# Changes to a nanobody designed against PqqD

The surface of PqqD covered by this nanobody is largely helical, with alanines and larger hydrophobic side chains lying beside polar and charged ones. The protein comes from Pseudomonadota and takes part in pyrroloquinoline quinone biosynthesis. Every structure and binding outcome described here was computed rather than measured.

Target sequence: MIGPDARPMLAKGVRLREDRVRGGHNLLAPEHVLRVNASSAAILALCDGARGIDEIAEILASTYQGERERIAQDVRALLADLMARRLVET

Starting nanobody: QVQLQESGGGLVQAGGSLRLSCAASGTISSFVQLGWYRQAPGKERELVAGILPGIVTNYADSVKSRFTISRDNAKNTVYLQMNSLKPEDTAVYYCAAYDSGRGGKRYWGQGTQVTVSS

Predicted structure:
Amino acid sequence: MIGPDARPMLAKGVRLREDRVRGGHNLLAPEHVLRVNASSAAILALCDGARGIDEIAEILASTYQGERERIAQDVRALLADLMARRLVET
Amino acid sequence: QVQLQESGGGLVQAGGSLRLSCAASGTISSFVQLGWYRQAPGKERELVAGILPGIVTNYADSVKSRFTISRDNAKNTVYLQMNSLKPEDTAVYYCAAYDSGRGGKRYWGQGTQVTVSS
């Protein structure tokens, strides 16, 4: 379970990049590429170790005019999955 | 203290184009989101376009494919290219920035008028 003080960041060697050919975004890792949808890309754009999940949700809620608690739930779910894949660290 | 200054507004014929600029100045710790909002008379201010790190963008449905947000980090400037303008795009356009430092704060420019004649 991700703690309330966690400051998520992409794992070493993992980068978020725009796919200029197909559109959208990819998560680039040392030996593979994972395509991510628009909501995942927005969450991951804010995962640089500088802020916690509540602030990530606040920025996204004000950017996309969404519900903060629902966004925080989605952020935690995405990060739990990507931590299990060793693509995100806290 | 952060200041945002918009420029590039004006009067344009329907179907025309304008490019808005927003320059940020002052002491900047961390702008993680930059965006353009607009407010037409008698209406609430609405998001037009936003840009996050990694060139992750978001657009209001009413402007998708016609407007493009971009950022020049070297100049600390965000742009809004507005093509195929319609009278419904008439509004005051505001630049906004979210600074994630010290509890997070959103800053607003003074606004620039865009008027699209039919």

Numbering runs sequentially along each chain, without an antibody scheme. In the starting model, the binder's CDR2 lay against the target's H25, A42, A45, L46 and Y64, while CDR1 and CDR3 both touched the target's R51 and I59. Each round changed the current lead, initially the starting nanobody, and was judged against it.

## Round 1: L52->I

The L52->I variant's predicted grip on the target was tighter than before. In CDR2, leucine had rested on the target's A42, whereas isoleucine met the target's T63 in a shifted pose. The binder's Q33 also gained a hydrogen bond to that threonine, although the binder's V32 and V56 lost some packing. Isoleucine branches closer to the backbone, which may have encouraged the new seating. This variant became the current lead.

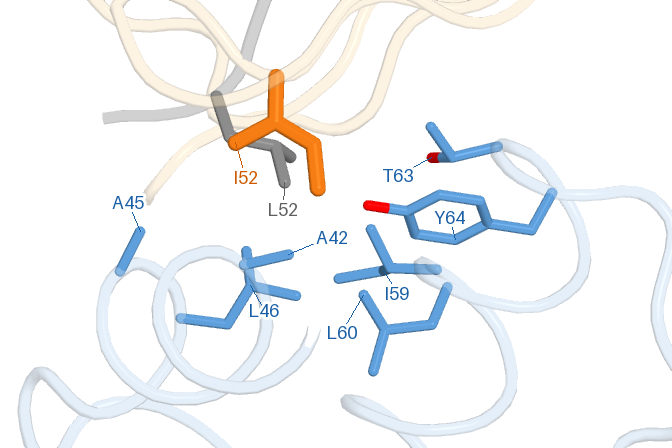
L52->I near the target's A42 and T63, with the old side chain gray, the new one orange and target residues blue. The close-ups each come from a single predicted structure, whose polar contacts are dashed; the discussion ignores those that don't recur across predictions.

## Round 2: Y98->V, D99->T, S100->E and G103->S

With Y98->V, D99->T, S100->E and G103->S swapped into CDR3, the nanobody was predicted to be a much weaker binder. Y98 had lain against the target's I59, and the backbone at binder positions 99 and 100 had hydrogen-bonded to the target's R51. No reliable pose emerged, so the loss could not be traced to one change. The current lead stayed.

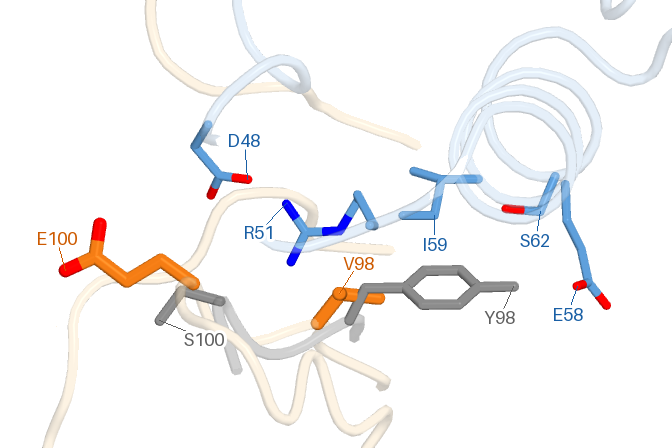
Y98->V and S100->E near the target's R51, E58 and I59.

## Round 3: G50->S, I52->L, R102->E and G103->L

The computed effect of G50->S, I52->L, R102->E and G103->L on binding was strongly unfavorable. Replacing the binder's R102 might have relieved repulsion from the target's R7. However, the set also undid the earlier gain in CDR2 and added side chains to two glycines at the interface's edge. The model could not place this variant with confidence, and it was dropped.

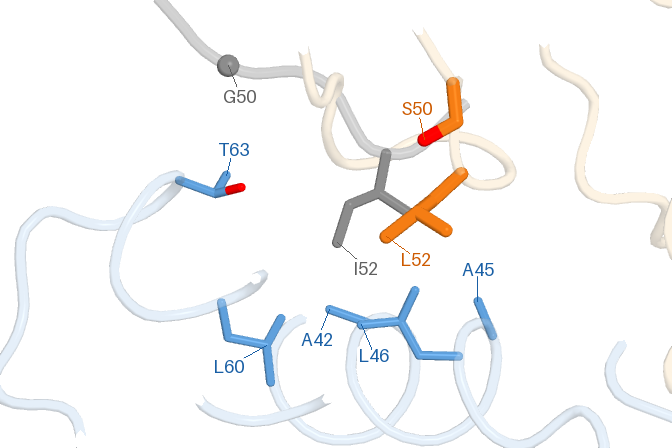
I52->L and G50->S near the target's A42, L46 and T63.

## Round 4: I51->V, G54->H, Y98->K and G103->N

The variant with I51->V, G54->H, Y98->K and G103->N behaved in prediction as a badly compromised binder. The binder's G54 had made a backbone hydrogen bond to the target's H25, and lysine was an unlikely substitute for an aromatic ring on the target's I59. Without a dependable pose, both remained only suspects, and nothing was kept.

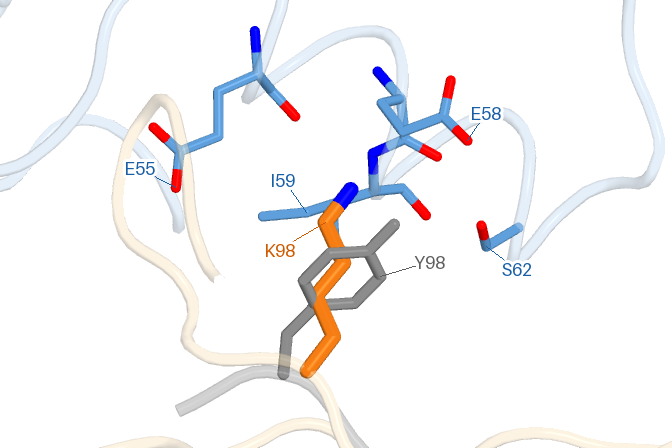
Y98->K near the target's E55, E58 and I59, with the variant laid onto the earlier pose.

## Round 5: P53->N

The P53->N variant's predicted engagement with the target intensified greatly. This CDR2 proline had no steady contact in the current lead. Asparagine, whose amide can donate and accept hydrogen bonds, bonded to the target's D48 and to the backbone of its A45, probably anchoring the loop. The pose shifted again, and the binder's framework Y37 moved its hydrogen bond from the backbone of the target's S62 to that of T63. The change was carried forward.

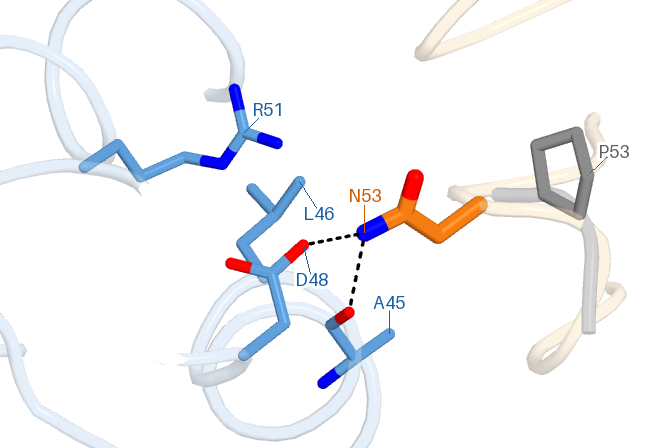
P53->N near the target's A45 and D48, with the old binder laid onto the new pose.

## Round 6: T57->Q and Y98->F

With T57->Q and Y98->F, the modelled grip was about as tight as before. Position 57 in CDR2 only grazed the target's E18 and H25 with either residue. Phenylalanine kept the tyrosine's packing on the target's I59 and S62 and added E58, suggesting that the hydroxyl was dispensable here. Neither change was retained.

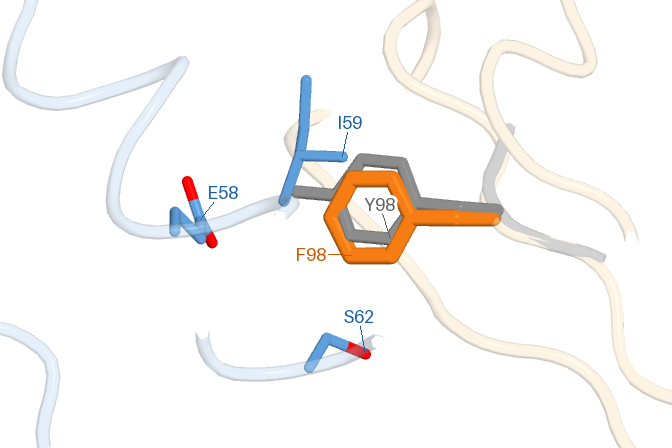
Y98->F beside the target's E58, I59 and S62.

## Round 7: V32->A and Q33->R

Putting V32->A and Q33->R into CDR1 gave a far weaker predicted binder. The smaller alanine only brushed the target's I59, on which valine had packed. Arginine hydrogen-bonded to the target's T63, but the binder's Y37 lost its bond to that residue's backbone, and the binder's L47 and N58 lost contacts with the target's Y64. Either change could have been responsible, and both were discarded.

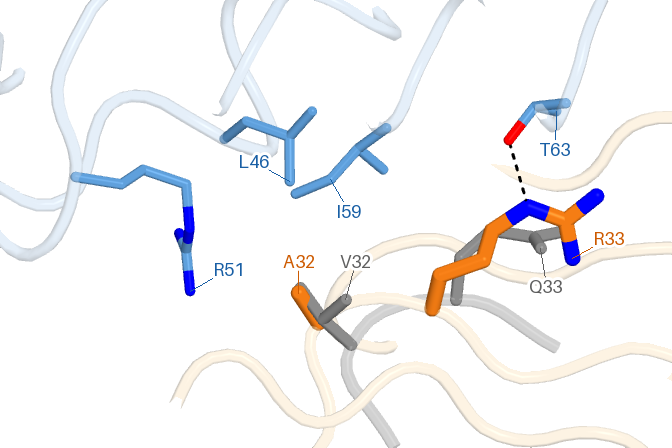
Q33->R and V32->A near the target's I59 and T63.

## Round 8: N53->T and S100->Y

The predicted effect of N53->T and S100->Y was heavily unfavorable, and no trustworthy pose was found. Threonine may have been too short to reproduce the asparagine's bonds to the target's A45 and D48. Tyrosine also added bulk where serine had skimmed the target's R51 and E55. The current lead was unchanged.

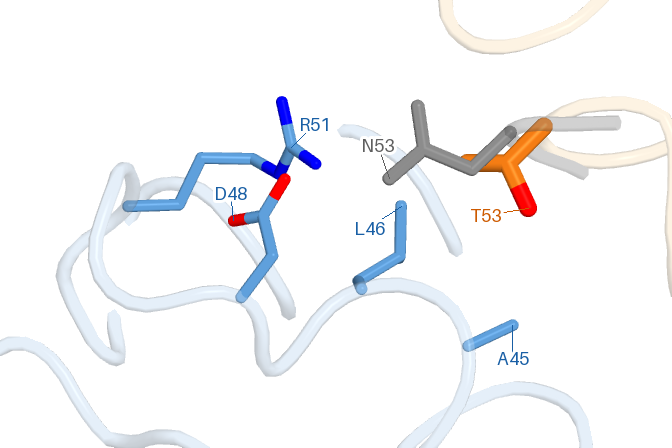
N53->T near the target's A45 and D48.

## Round 9: V32->P and I55->L

The variant carrying V32->P and I55->L behaved as an improved binder in the model. Proline kept the valine's contact with the target's I59 and added R51, perhaps also stiffening CDR1. In CDR2, leucine lay on the target's A45, whereas isoleucine had touched its L16. The binder's S100 gained hydrogen bonds to the target's R51 and E55. The pair entered the current lead with the credit undivided.

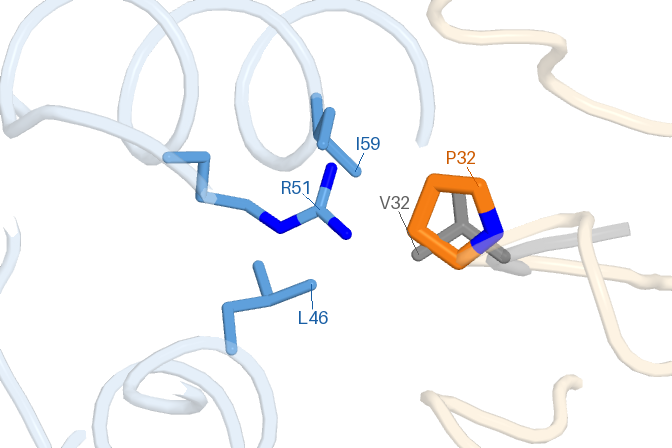
V32->P beside the target's L46, R51 and I59.

## Round 10: Q33->N, I52->L, N53->L and N58->F

With Q33->N, I52->L, N53->L and N58->F, predicted engagement faded sharply and the pose became uncertain. The binder's Q33, N53 and N58 had all made hydrogen bonds, to the target's T63, A45 and D48, and Y64 respectively. Leucine and phenylalanine side chains cannot form such bonds, though no single change could be blamed. The set was rejected.

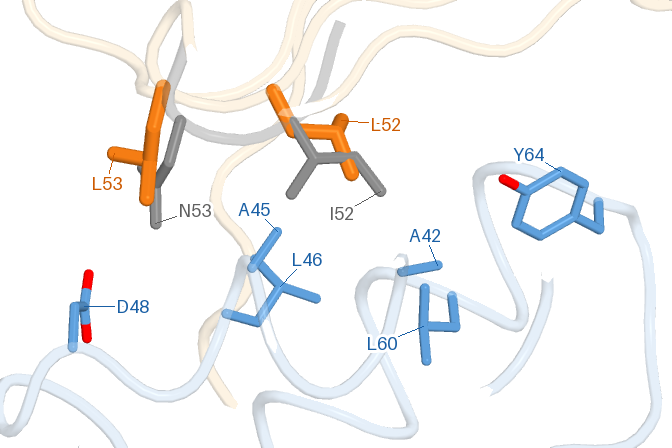
N53->L and I52->L near the target's A45, L46 and D48, with the variant laid onto the earlier pose.

## Round 11: Q33->L

The Q33->L variant's computed grip was much looser than before. Leucine packed on the target's I59 and T63 but gave up the glutamine's hydrogen bond to T63. The binder's R106 also lost its bond to that threonine, turning to the backbone of the target's S62. Leaving the threonine short of polar partners may have been costly. Glutamine stayed in the current lead.

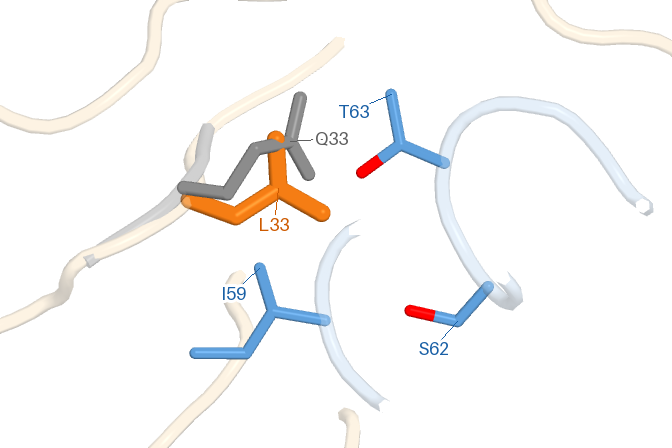
Q33->L beside the target's I59, S62 and T63.

## Round 12: P32->R and V56->M

Swapping in P32->R and V56->M left a far weaker predicted binder with no credible pose. Arginine may have been repelled by the target's R51, which proline had touched. Methionine may equally have fitted poorly where the compact valine sat among the target's L16, H25, A41 and A45. Neither was kept.

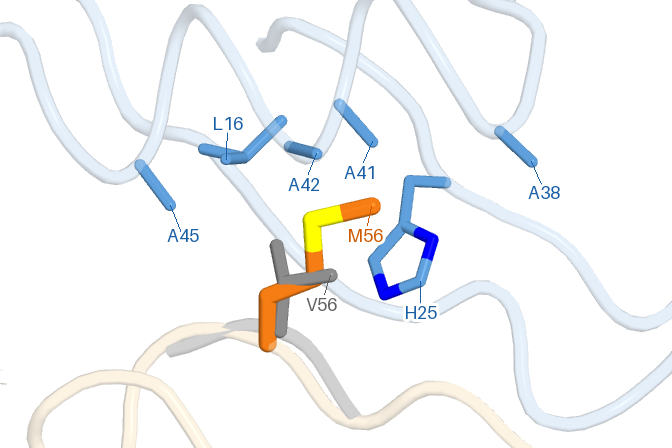
V56->M near the target's L16, H25, A41 and A45, with the variant laid onto the earlier pose.

## Round 13: N58->W

The modelled effect of N58->W on binding was markedly unfavorable. At this CDR2 position, tryptophan still packed on the target's Y64 but lacked the asparagine's hydrogen bond. The binder's Y37, Y98 and R106 also lost contacts around the target's S62 and T63, suggesting that the large ring disturbed the neighboring fit. The change was dropped.

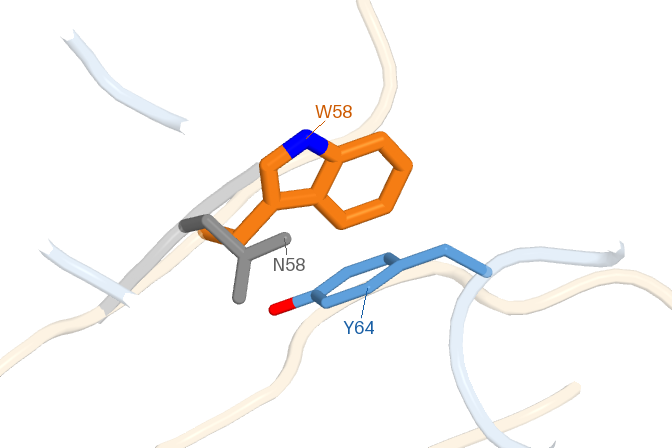
N58->W beside the target's Y64.

## Round 14: Q33->F, N58->I, Y98->W and G104->R

The variant with Q33->F, N58->I, Y98->W and G104->R behaved as an improved binder in prediction. In CDR3, arginine replaced a glycine that had no steady contact, lying along the target's E55 and forming a salt bridge with its E58. Tryptophan left the target's I59, kept S62 and hydrogen-bonded to T63. Phenylalanine and isoleucine preserved packing on the target's T63 and Y64 respectively, without their predecessors' hydrogen bonds, and the binder's S100 lost its bonds too.

Those bonds were therefore not indispensable. Tryptophan may have supplied the partner for the target's T63 that was missing in round 11, but no change was isolated. All four passed into the current lead.

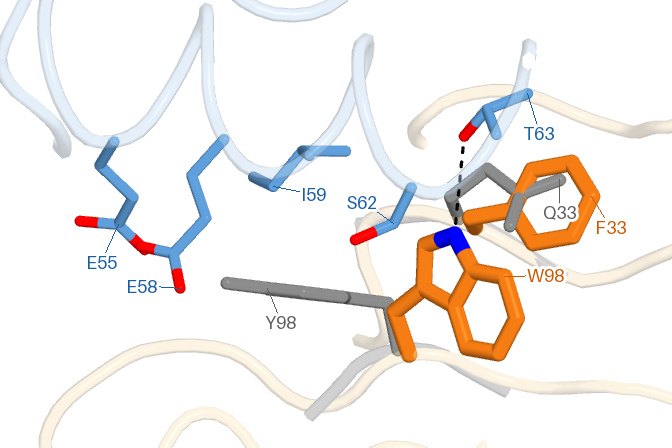
Y98->W and Q33->F near the target's I59, S62 and T63.

## Round 15: V56->F and W98->Y

With V56->F and W98->Y, predicted engagement faded. Phenylalanine lost the valine's contact with the target's A45 and reached its A38 and A42 instead. Tyrosine bonded to the target's E58 and packed on I59, abandoning the tryptophan's hold on S62 and T63. That loss or the added bulk in CDR2 could explain the decline, and the current lead stood.

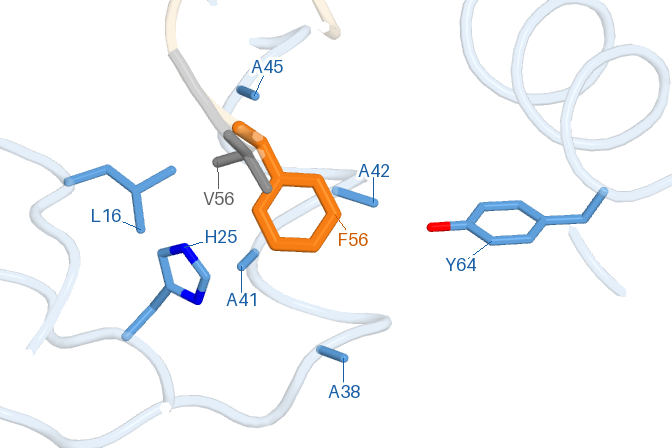
V56->F near the target's H25, A38, A41 and A42.

## Round 16: I52->F

The I52->F variant's expected grip was essentially no tighter or looser than before. Phenylalanine kept the target's A42 and L46, trading A45 for L60 and T63, while the binder's Y37 and N53 each lost a contact. Gains and losses apparently balanced, and isoleucine was retained.

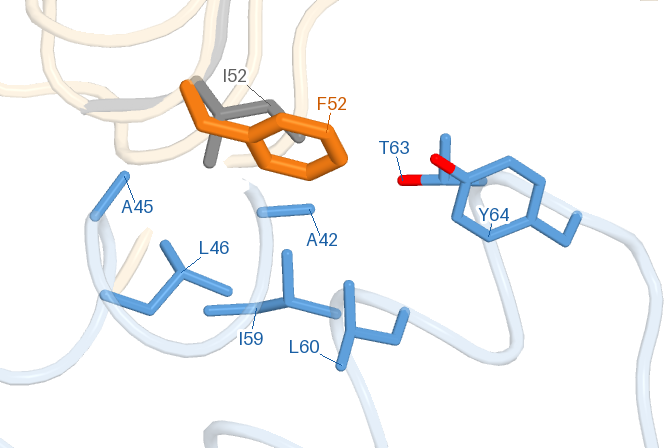
I52->F among the target's A42, L46, L60 and T63.

## Round 17: I52->L

With I52->L swapped in, the nanobody was predicted to bind much like the current lead. Leucine packed on the target's A42 and L46, missing only A45. Isoleucine's advantage in round 1 thus seemed to depend on the earlier pose and neighbors. The change was not adopted.

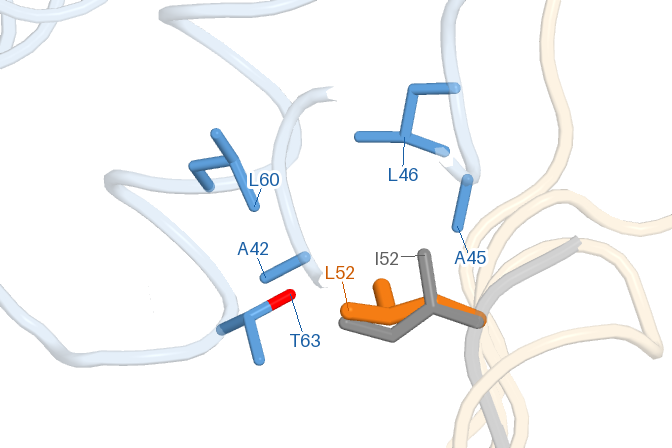
I52->L beside the target's A42, A45 and L46.

## What the predictions favor on this surface

The best design was the round 14 variant, which had a confidently modelled interface and was predicted to bind far better than the start. It carried V32->P, Q33->F, L52->I, P53->N, I55->L, N58->I, Y98->W and G104->R.

Final nanobody: QVQLQESGGGLVQAGGSLRLSCAASGTISSFPFLGWYRQAPGKERELVAGIINGLVTIYADSVKSRFTISRDNAKNTVYLQMNSLKPEDTAVYYCAAWDSGRGRKRYWGQGTQVTVSS

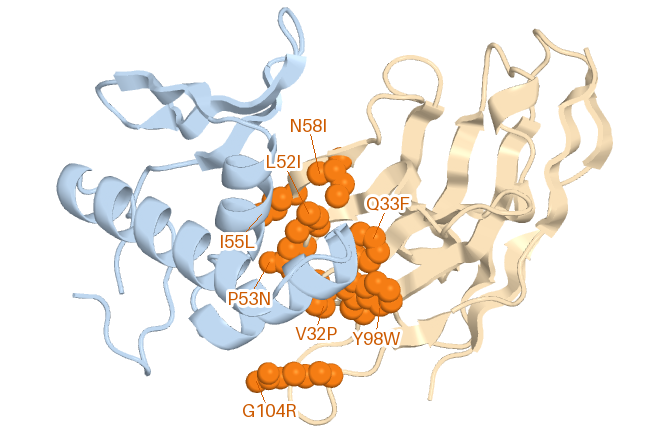
The final complex, with the target pale blue, the binder pale orange and side chains that differ from the start as orange spheres.

The predictions favored a hydrophobic CDR2 over the target's A41, A42, A45 and L46, with isoleucine, leucine or phenylalanine at binder position 52, leucine at 55 and a compact valine at 56. Beside this patch, asparagine at binder position 53, bonded to the target's D48 and A45 backbone, gave the largest gain from a single change.

The target's S62 and T63 appeared to want both packing and hydrogen bonds, supplied by the binder's F33, Y37, W98 and R106. The binder's P32 covered the target's I59, the binder's L47 and I58 covered its Y64, and the binder's R104 complemented the acidic E55 and E58. Support for most of these choices came from combined changes.

The clearest things to avoid on the binder were tryptophan at 58 and leucine at 33 without another partner for the target's T63. More tentatively, since these were tried only in combination, the predictions disfavored replacing N53 or G103, enlarging V56, or giving up the aromatic ring at 98.